Interviewer: The target is RING finger protein nhl-1-like from Rhabditida, possibly just one domain of it: MLTRMTRQLVYVSDSSNHRISVFDPHGVHLFSFGEEGFHGGQFKFPRGIAIDSQENIIIADSGNNRIQIFDAQGQFVSSFGTWGGGAGQLKGVEDVCVTVDGSIVVTDRENHRIQIF

The starting binder is an antibody Fv, numbered sequentially along each chain: VH: QVQLQESGPGLVKPSETLSLTCAVSGYSISSAYLWGWIRQPPGKGLEWIGSILLSELKFYNPSLKSRVTISVDTSKNQFSLKLSSVTAADTAVYYCAGLDLRNRESENWGQGTLVTVSS VL: QSVLTQPPSVSAAPGQKVTISCSGSSSNIGRDYVSWYQQLPGTAPKKLIYDDNKRPSGIPDRFSGSKSGTSATLGITGLQTGDEADYYCGTLINNARLVFGGGTKLEIK

Here is the predicted structure of the unmutated complex.
Amino acid sequence: MLTRMTRQLVYVSDSSNHRISVFDPHGVHLFSFGEEGFHGGQFKFPRGIAIDSQENIIIADSGNNRIQIFDAQGQFVSSFGTWGGGAGQLKGVEDVCVTVDGSIVVTDRENHRIQIF
Amino acid sequence: QVQLQESGPGLVKPSETLSLTCAVSGYSISSAYLWGWIRQPPGKGLEWIGSILLSELKFYNPSLKSRVTISVDTSKNQFSLKLSSVTAADTAVYYCAGLDLRNRESENWGQGTLVTVSS
Amino acid sequence: QSVLTQPPSVSAAPGQKVTISCSGSSSNIGRDYVSWYQQLPGTAPKKLIYDDNKRPSGIPDRFSGSKSGTSATLGITGLQTGDEADYYCGTLINNARLVFGGGTKLEIK
């Protein structure tokens, strides 16, 4: 019997194939999720990845100027962000991380700033 | 060497649940194999039903997803298929198969078992 | 309706060469590996080609695979009467979804 708590997974952005690939610690490809598009669960050139304490997978969906959140099995949960320069809007998002209190920090490259959500 | 063998009833009544088991020998079902079910209606092509990875992660054909359950019994080294609410369209030869994700040339299929859906 | 398109049949004489095409899209063949399967009458499919162009041990080198863009091709040279079978292309999208072509019947005349 295998559980997430006894197995570490590696999540990698396969940016030009518009998907996230998941590997075991020995480098074996297990599965991927995503395809090109703008609907939830679809990507355009995904980049940075972060994992929160609940094992949610947080992805900088760079070509769609948004952040998408997935569960550990690659099922779409939610998303936020739209193209623009205003508060909460994003241009060319590239990287993402999660603080210890659960806030999501995003590099908003073309707006020359970071944002905290 | 990995060997797979399907078993289960060859006749199922409409609206009931089709239930098959695949016995695996030569490898642990908990290994890095992707284990799956494929069917072939008489005279037609192959249709993937679903798969299970590492006895945990399940993937289903979207056209069948509402009716399909794949499960694993690690103590018996077996995995199973249940397909609910069957009709005559579910009459097919059912194959189980396994693919070694670490050695992708290694793929093994069972012999297949015909399941007929009829009153 | 198959996501991957194959011709329904091809035919050739013993000793000749055939090719069987498999057309897909950028969401399958364009980003994921192609496999080819031989299905002799009354038997389970047997893998002939994996990872686009590689042969499992025991498959003779007269079977070959290739891929260009969103299309794949199975080549068979030196045709033998025992090659008469159905041939399927398949791709394992994201290691999570397996799709097959509609199959091609090879007749040896």

Where do they meet?

Designer: Mainly along the target strand from Leu30 to Phe33, with Arg19 on another strand, helical Asn17, and loop residues including Arg7, Val28, His29, Gly34 and Gln73. The heavy chain supplies mostly nonpolar contacts, the light chain mostly polar ones. All structures and binding outcomes here are computed, not measured.

Interviewer: What happens with heavy Leu54→Gln, Glu56→Tyr and Arg102→Ile, plus light Asp32→Glu?

Designer: Computed binding goes down, so the starting sequence remains the working design. Salt bridges disappear between heavy 56 and target Arg7, and between light 32 and target Arg19, even though glutamate keeps the charge. Heavy Gln54 trades target Leu2 for Leu30, and heavy Ile102 only grazes target Val28.

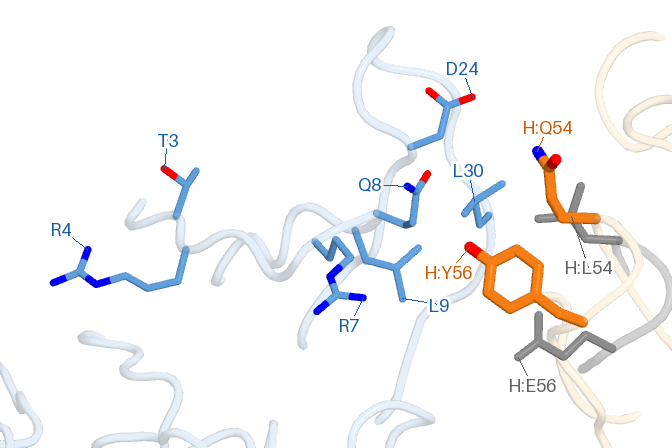
Heavy Glu56→Tyr and Leu54→Gln near target Arg7, Leu9 and Leu30, with old side chains gray, new ones orange and target residues blue. Dashes in these pictures mark polar contacts in a single prediction; the discussion ignores those that don't recur across predictions.

Interviewer: And heavy Leu53→Ile and Glu56→Val with light Arg31→Gly and Asn95→Tyr?

Designer: A predicted loss, and the binder shifts. Heavy Ile53 still meets target Leu30, but heavy Val56 cannot pair with Arg7. Light Gly31 loses arginine's hydrogen bonds to the target backbone at Asn17 and Gly34. Light Tyr95 leaves target His29 for Ser32, Phe33 and Gly74, while light Asp32 and Asn94 release target Arg19.

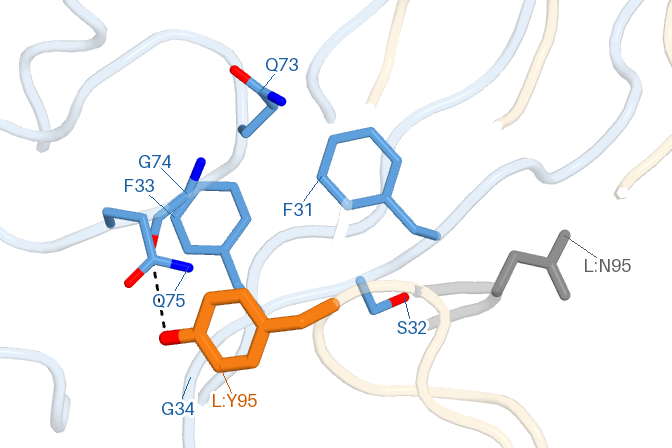
Light Asn95→Tyr near target Ser32, Phe33 and Gly74, with the old binder laid onto the new pose.

Interviewer: What about heavy Leu54→Asp and Leu57→Phe?

Designer: The pair is predicted to boost binding and becomes the working design. In CDR-H2, Asp54 exchanges a nonpolar contact with target Leu2 for a salt bridge to Arg7. The larger Phe57 keeps target Phe31 and Gln73 and also reaches Leu9. Charge pairing and broader packing could both contribute.

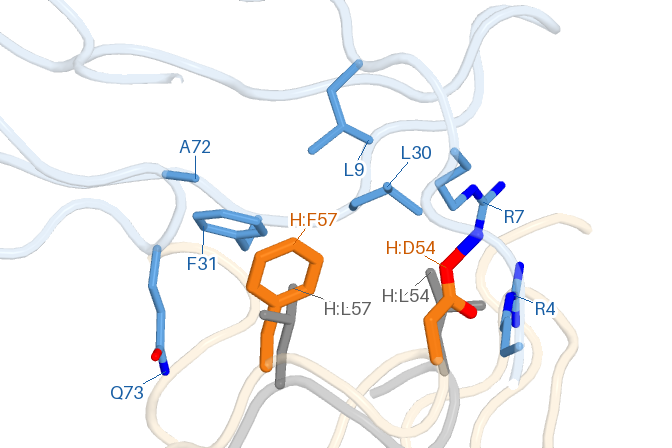
Heavy Leu57→Phe and Leu54→Asp near target Arg7, Leu9, Phe31 and Gln73.

Interviewer: From there, heavy Ser30→Trp and Arg102→His with light Arg31→Leu and Asn95→Tyr?

Designer: Strongly disfavored by the calculation, which finds no reliable complex, so I can only reason from the old contacts. Leucine cannot make light Arg31's side-chain hydrogen bonds, and tyrosine may not fit where light Asn95 bonds to target His29 and Leu30.

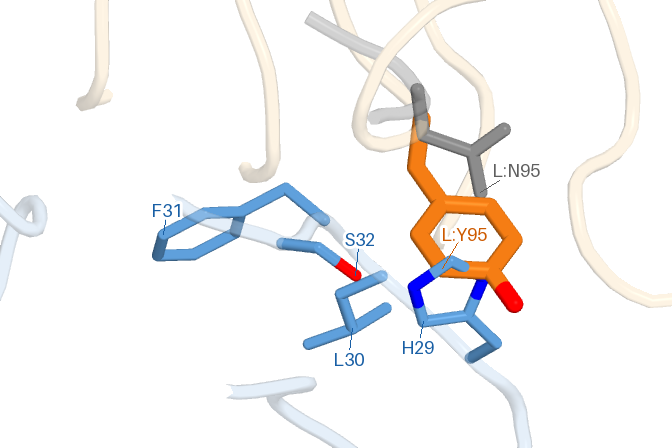
Light Asn95→Tyr near target His29, Leu30 and Phe31, with the variant laid onto the earlier pose.

Interviewer: Suppose only the light chain changes, with Arg31→Gly and Asn94→Asp.

Designer: Computed binding drops sharply, and the placement is uncertain. Both original residues hydrogen-bond to target Arg19 and Gly34. Aspartate might seem a natural partner for Arg19, but it lacks asparagine's side-chain donor, and glycine removes another set of donors.

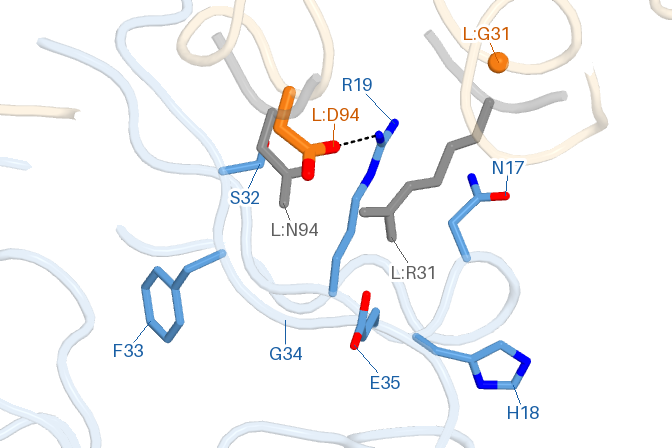
Light Asn94→Asp and Arg31→Gly near target Asn17, Arg19 and Gly34.

Interviewer: How about heavy Asp54→Glu, Phe59→Tyr and Arg102→Tyr with light Arg31→Glu?

Designer: A large predicted loss, without a dependable pose. Light Arg31 sits near target Arg19, so reversing its charge looks attractive, but glutamate cannot donate to backbone carbonyls and could repel target Glu35. The heavy mutations may also disturb contacts with target Arg7, Phe31 and Val28.

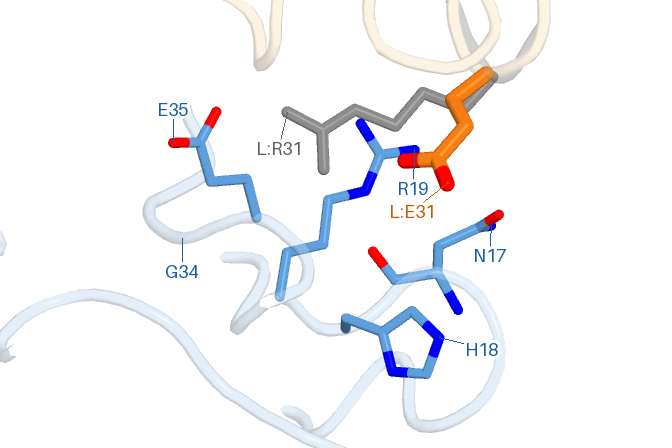
Light Arg31→Glu near target Asn17, Arg19 and Glu35, with the variant laid onto the earlier pose.

Interviewer: And heavy Asp54→Leu, Phe57→Leu and Leu101→Lys with light Arg31→Gly?

Designer: These are predicted to diminish binding greatly, and no convincing complex emerges. The leucines undo the earlier gain, heavy Lys101 puts a charge where leucine covers target Leu30, and light 31 again loses its side chain.

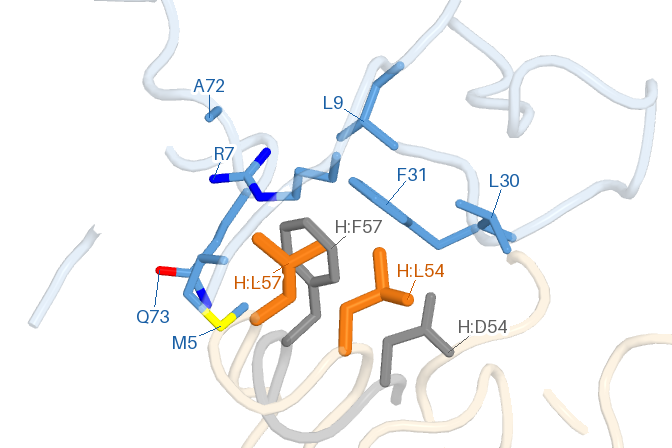
Heavy Phe57→Leu and Asp54→Leu near target Arg7, Leu9 and Phe31.

Interviewer: What do heavy Arg102→Ser and light Ala96→Ile do?

Designer: The modelled interface deteriorates, and the contacts don't explain why. Heavy Ser102 still touches target Val28, while light Ile96 rests against target Phe31, where alanine only brushes Ser32.

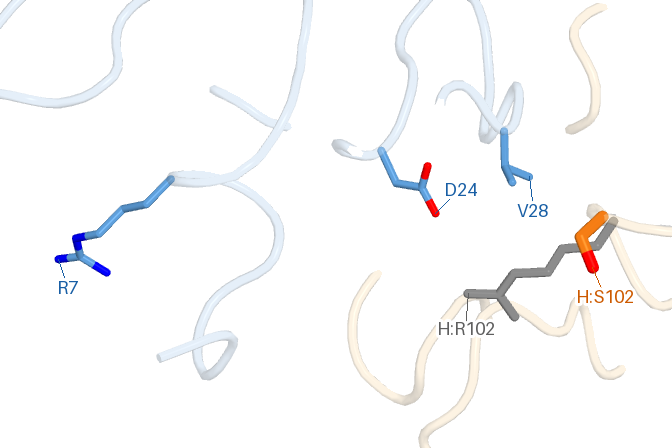
Heavy Arg102→Ser near target Arg7, Asp24 and Val28.

Interviewer: Heavy Phe57→Lys with light Asn94→Met?

Designer: Computed binding falls steeply, leaving no trustworthy pose. Lysine brings charge to the largely nonpolar patch at target Leu9 and Phe31, and methionine cannot reproduce asparagine's hydrogen bond to target Arg19. Either could be costly.

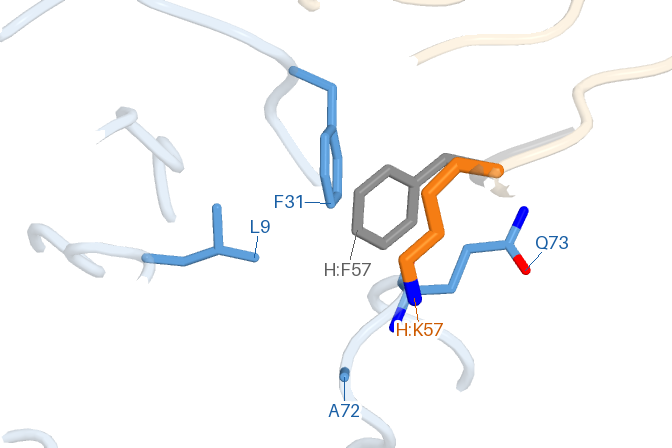
Heavy Phe57→Lys near target Leu9, Phe31 and Gln73, with the variant laid onto the earlier pose.

Interviewer: What of heavy Ser30→Glu and light Asn94→Tyr?

Designer: The calculation disfavors them. Heavy Glu30 loses a faint contact with target Arg4. Light Tyr94 lies against target Arg19, Ser32 and Phe33 and keeps the Gly34 hydrogen bond, but loses those to Arg19 and Ser32. Light Arg31 also loses its bonds to target Asn17 and Gly34, suggesting that the ring disrupts a shared network.

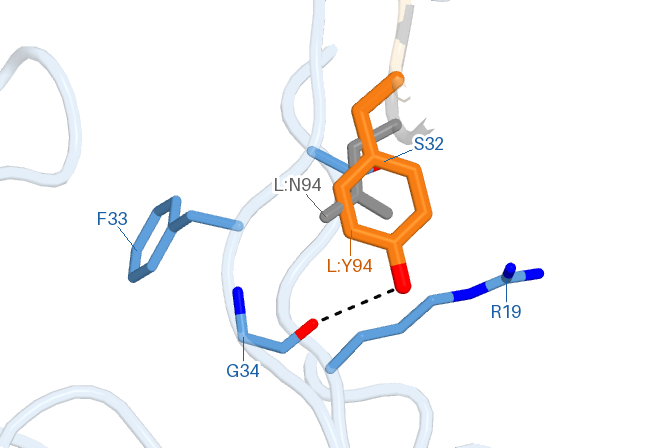
Light Asn94→Tyr near target Arg19, Ser32, Phe33 and Gly34.

Interviewer: And heavy Asp54→Gln with light Asn94→His?

Designer: The modelled interface deteriorates markedly. Heavy Gln54 replaces the salt bridge to target Arg7 with a hydrogen bond, though heavy Glu56 picks up the charge pairing. Light His94 holds target Ser32 and Gly34 but loses Arg19, and light Arg31 and Asn95 lose some packing. That only partly explains so large a drop.

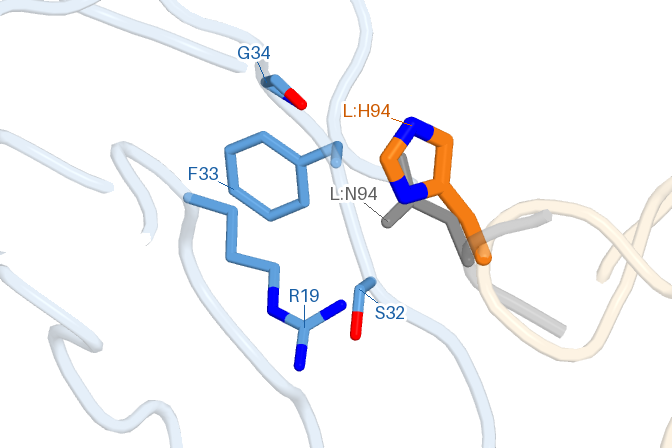
Light Asn94→His near target Arg19, Ser32 and Gly34.

Interviewer: The next step combines heavy Ser30→Thr, Phe57→Asn and Lys58→Thr with light Asn94→Ser.

Designer: It gives a large predicted loss and no settled pose. Heavy 30 and 58 have little or no target contact beforehand. Likelier causes are heavy Asn57, a polar group facing target Phe31, and light Ser94, perhaps too short to bridge target Arg19 and Gly34.

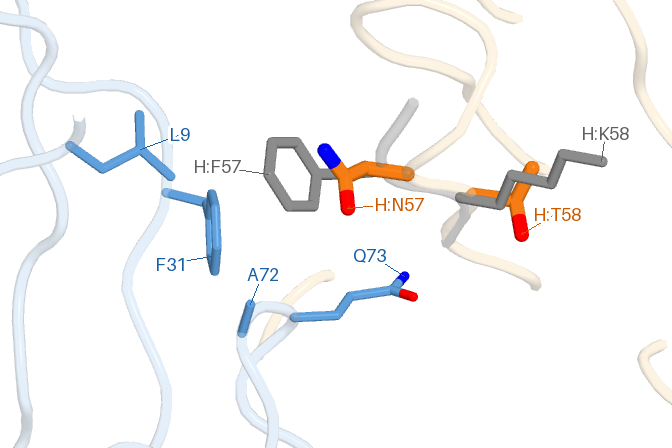
Heavy Phe57→Asn and Lys58→Thr with target Leu9, Phe31 and Gln73, the variant laid onto the earlier pose.

Interviewer: What about light Asp32→Gly and Asn95→Tyr?

Designer: They are predicted to diminish binding severely, with no credible placement, so the working design stands. Glycine removes the acid that pairs with target Arg19, and tyrosine replaces the small amide bonded to target His29 and Leu30.

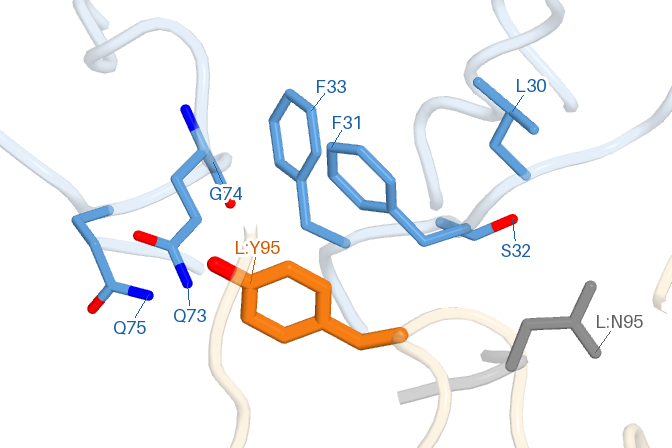
Light Asn95→Tyr near target Leu30, Phe31 and Phe33, with the variant laid onto the earlier pose.

Interviewer: And heavy Ser30→Gln, Phe57→Thr, Phe59→Trp and Leu101→Tyr?

Designer: Computed binding goes up, making this the working design. In CDR-H3, Tyr101 keeps the contact with target Leu30 and adds a hydrogen bond to its backbone. Trp59 offers target Phe31 a broader ring. Thr57 gives up target Leu9 but retains Phe31 and Gln73, so an aromatic there appears dispensable. Gln30 has no lasting contact. Elsewhere, heavy Glu56 gains target Gln73 and light Asn95 loses target Phe31. No single mutation can take the credit.

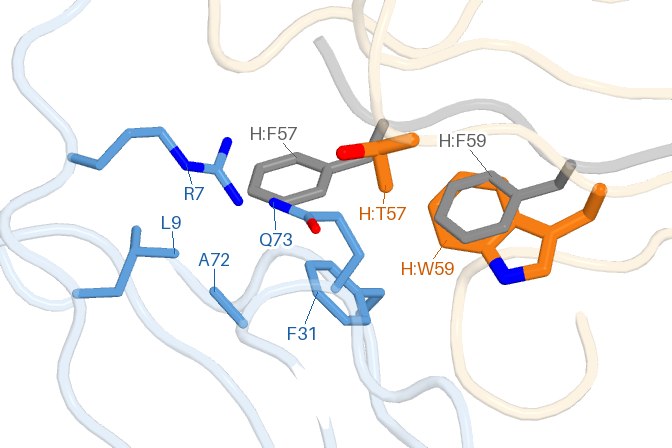
Heavy Phe57→Thr and Phe59→Trp near target Leu9, Phe31 and Gln73.

Interviewer: What about heavy Leu53→Trp with light Asn94→Ser, Asn95→Tyr and Ala96→Glu?

Designer: The calculation heavily disfavors them and cannot place the binder reliably. Tryptophan may crowd target Leu30 and Phe31, where heavy Leu53 fits. In CDR-L3, both hydrogen-bonding asparagines go, and a charge arrives beside target Phe31.

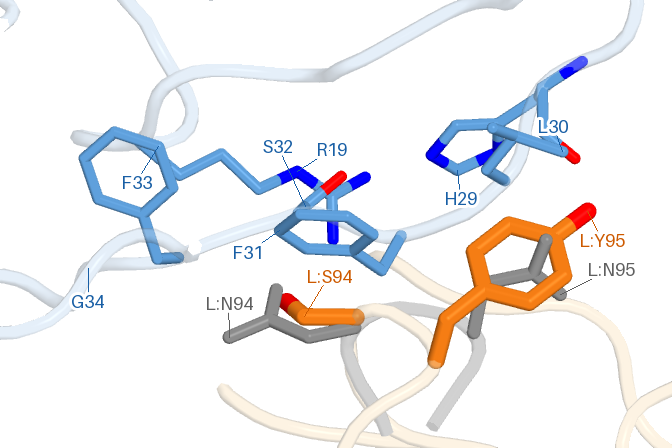
Light Asn95→Tyr and Asn94→Ser near target Arg19, His29 and Ser32, with the variant laid onto the earlier pose.

Interviewer: Which design comes out best?

Designer: The one carrying heavy Ser30→Gln, Leu54→Asp, Leu57→Thr, Phe59→Trp and Leu101→Tyr, with the light chain unchanged. Its predicted binding is far better than at the start, though confidence in the modelled interface is moderate.

Its sequence is: VH: QVQLQESGPGLVKPSETLSLTCAVSGYSIQSAYLWGWIRQPPGKGLEWIGSILDSETKWYNPSLKSRVTISVDTSKNQFSLKLSSVTAADTAVYYCAGLDYRNRESENWGQGTLVTVSS VL: QSVLTQPPSVSAAPGQKVTISCSGSSSNIGRDYVSWYQQLPGTAPKKLIYDDNKRPSGIPDRFSGSKSGTSATLGITGLQTGDEADYYCGTLINNARLVFGGGTKLEIK

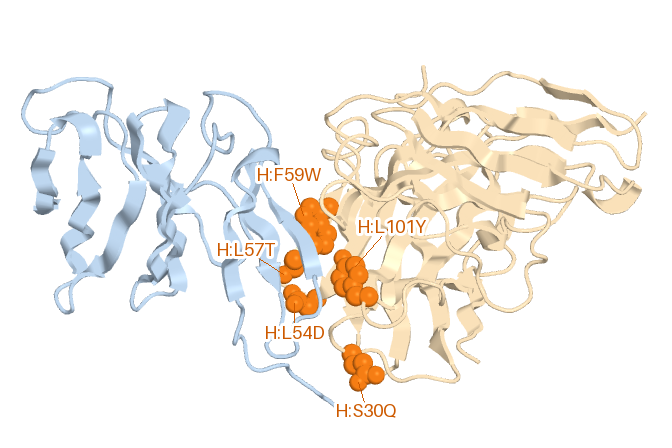
The whole final complex, target pale blue and binder pale orange, with side chains that differ from the start as orange spheres.

Interviewer: So what does this target want from a binder?

Designer: The predictions favor covering target Leu30 and Phe31 with heavy Leu53, aromatics at heavy 59 and 101, and an uncharged residue with some nonpolar surface at heavy 57. They favor a hydrogen bond from heavy 101 to the target backbone, a short acid at heavy 54 facing target Arg7, and keeping heavy Arg102 beside target Val28.

On the light chain, they favor Arg31 donating to the target backbone, Asp32 pairing with target Arg19, Asn94 linking target Arg19, Ser32 and Gly34, and Asn95 holding target His29 and Leu30. Every step altering any of those four brings a predicted loss, although no mutation appears alone. The calculations argue against trading those hydrogen bonds for bulk, judging light 31 by charge alone, or placing new charges against target Leu30 and Phe31.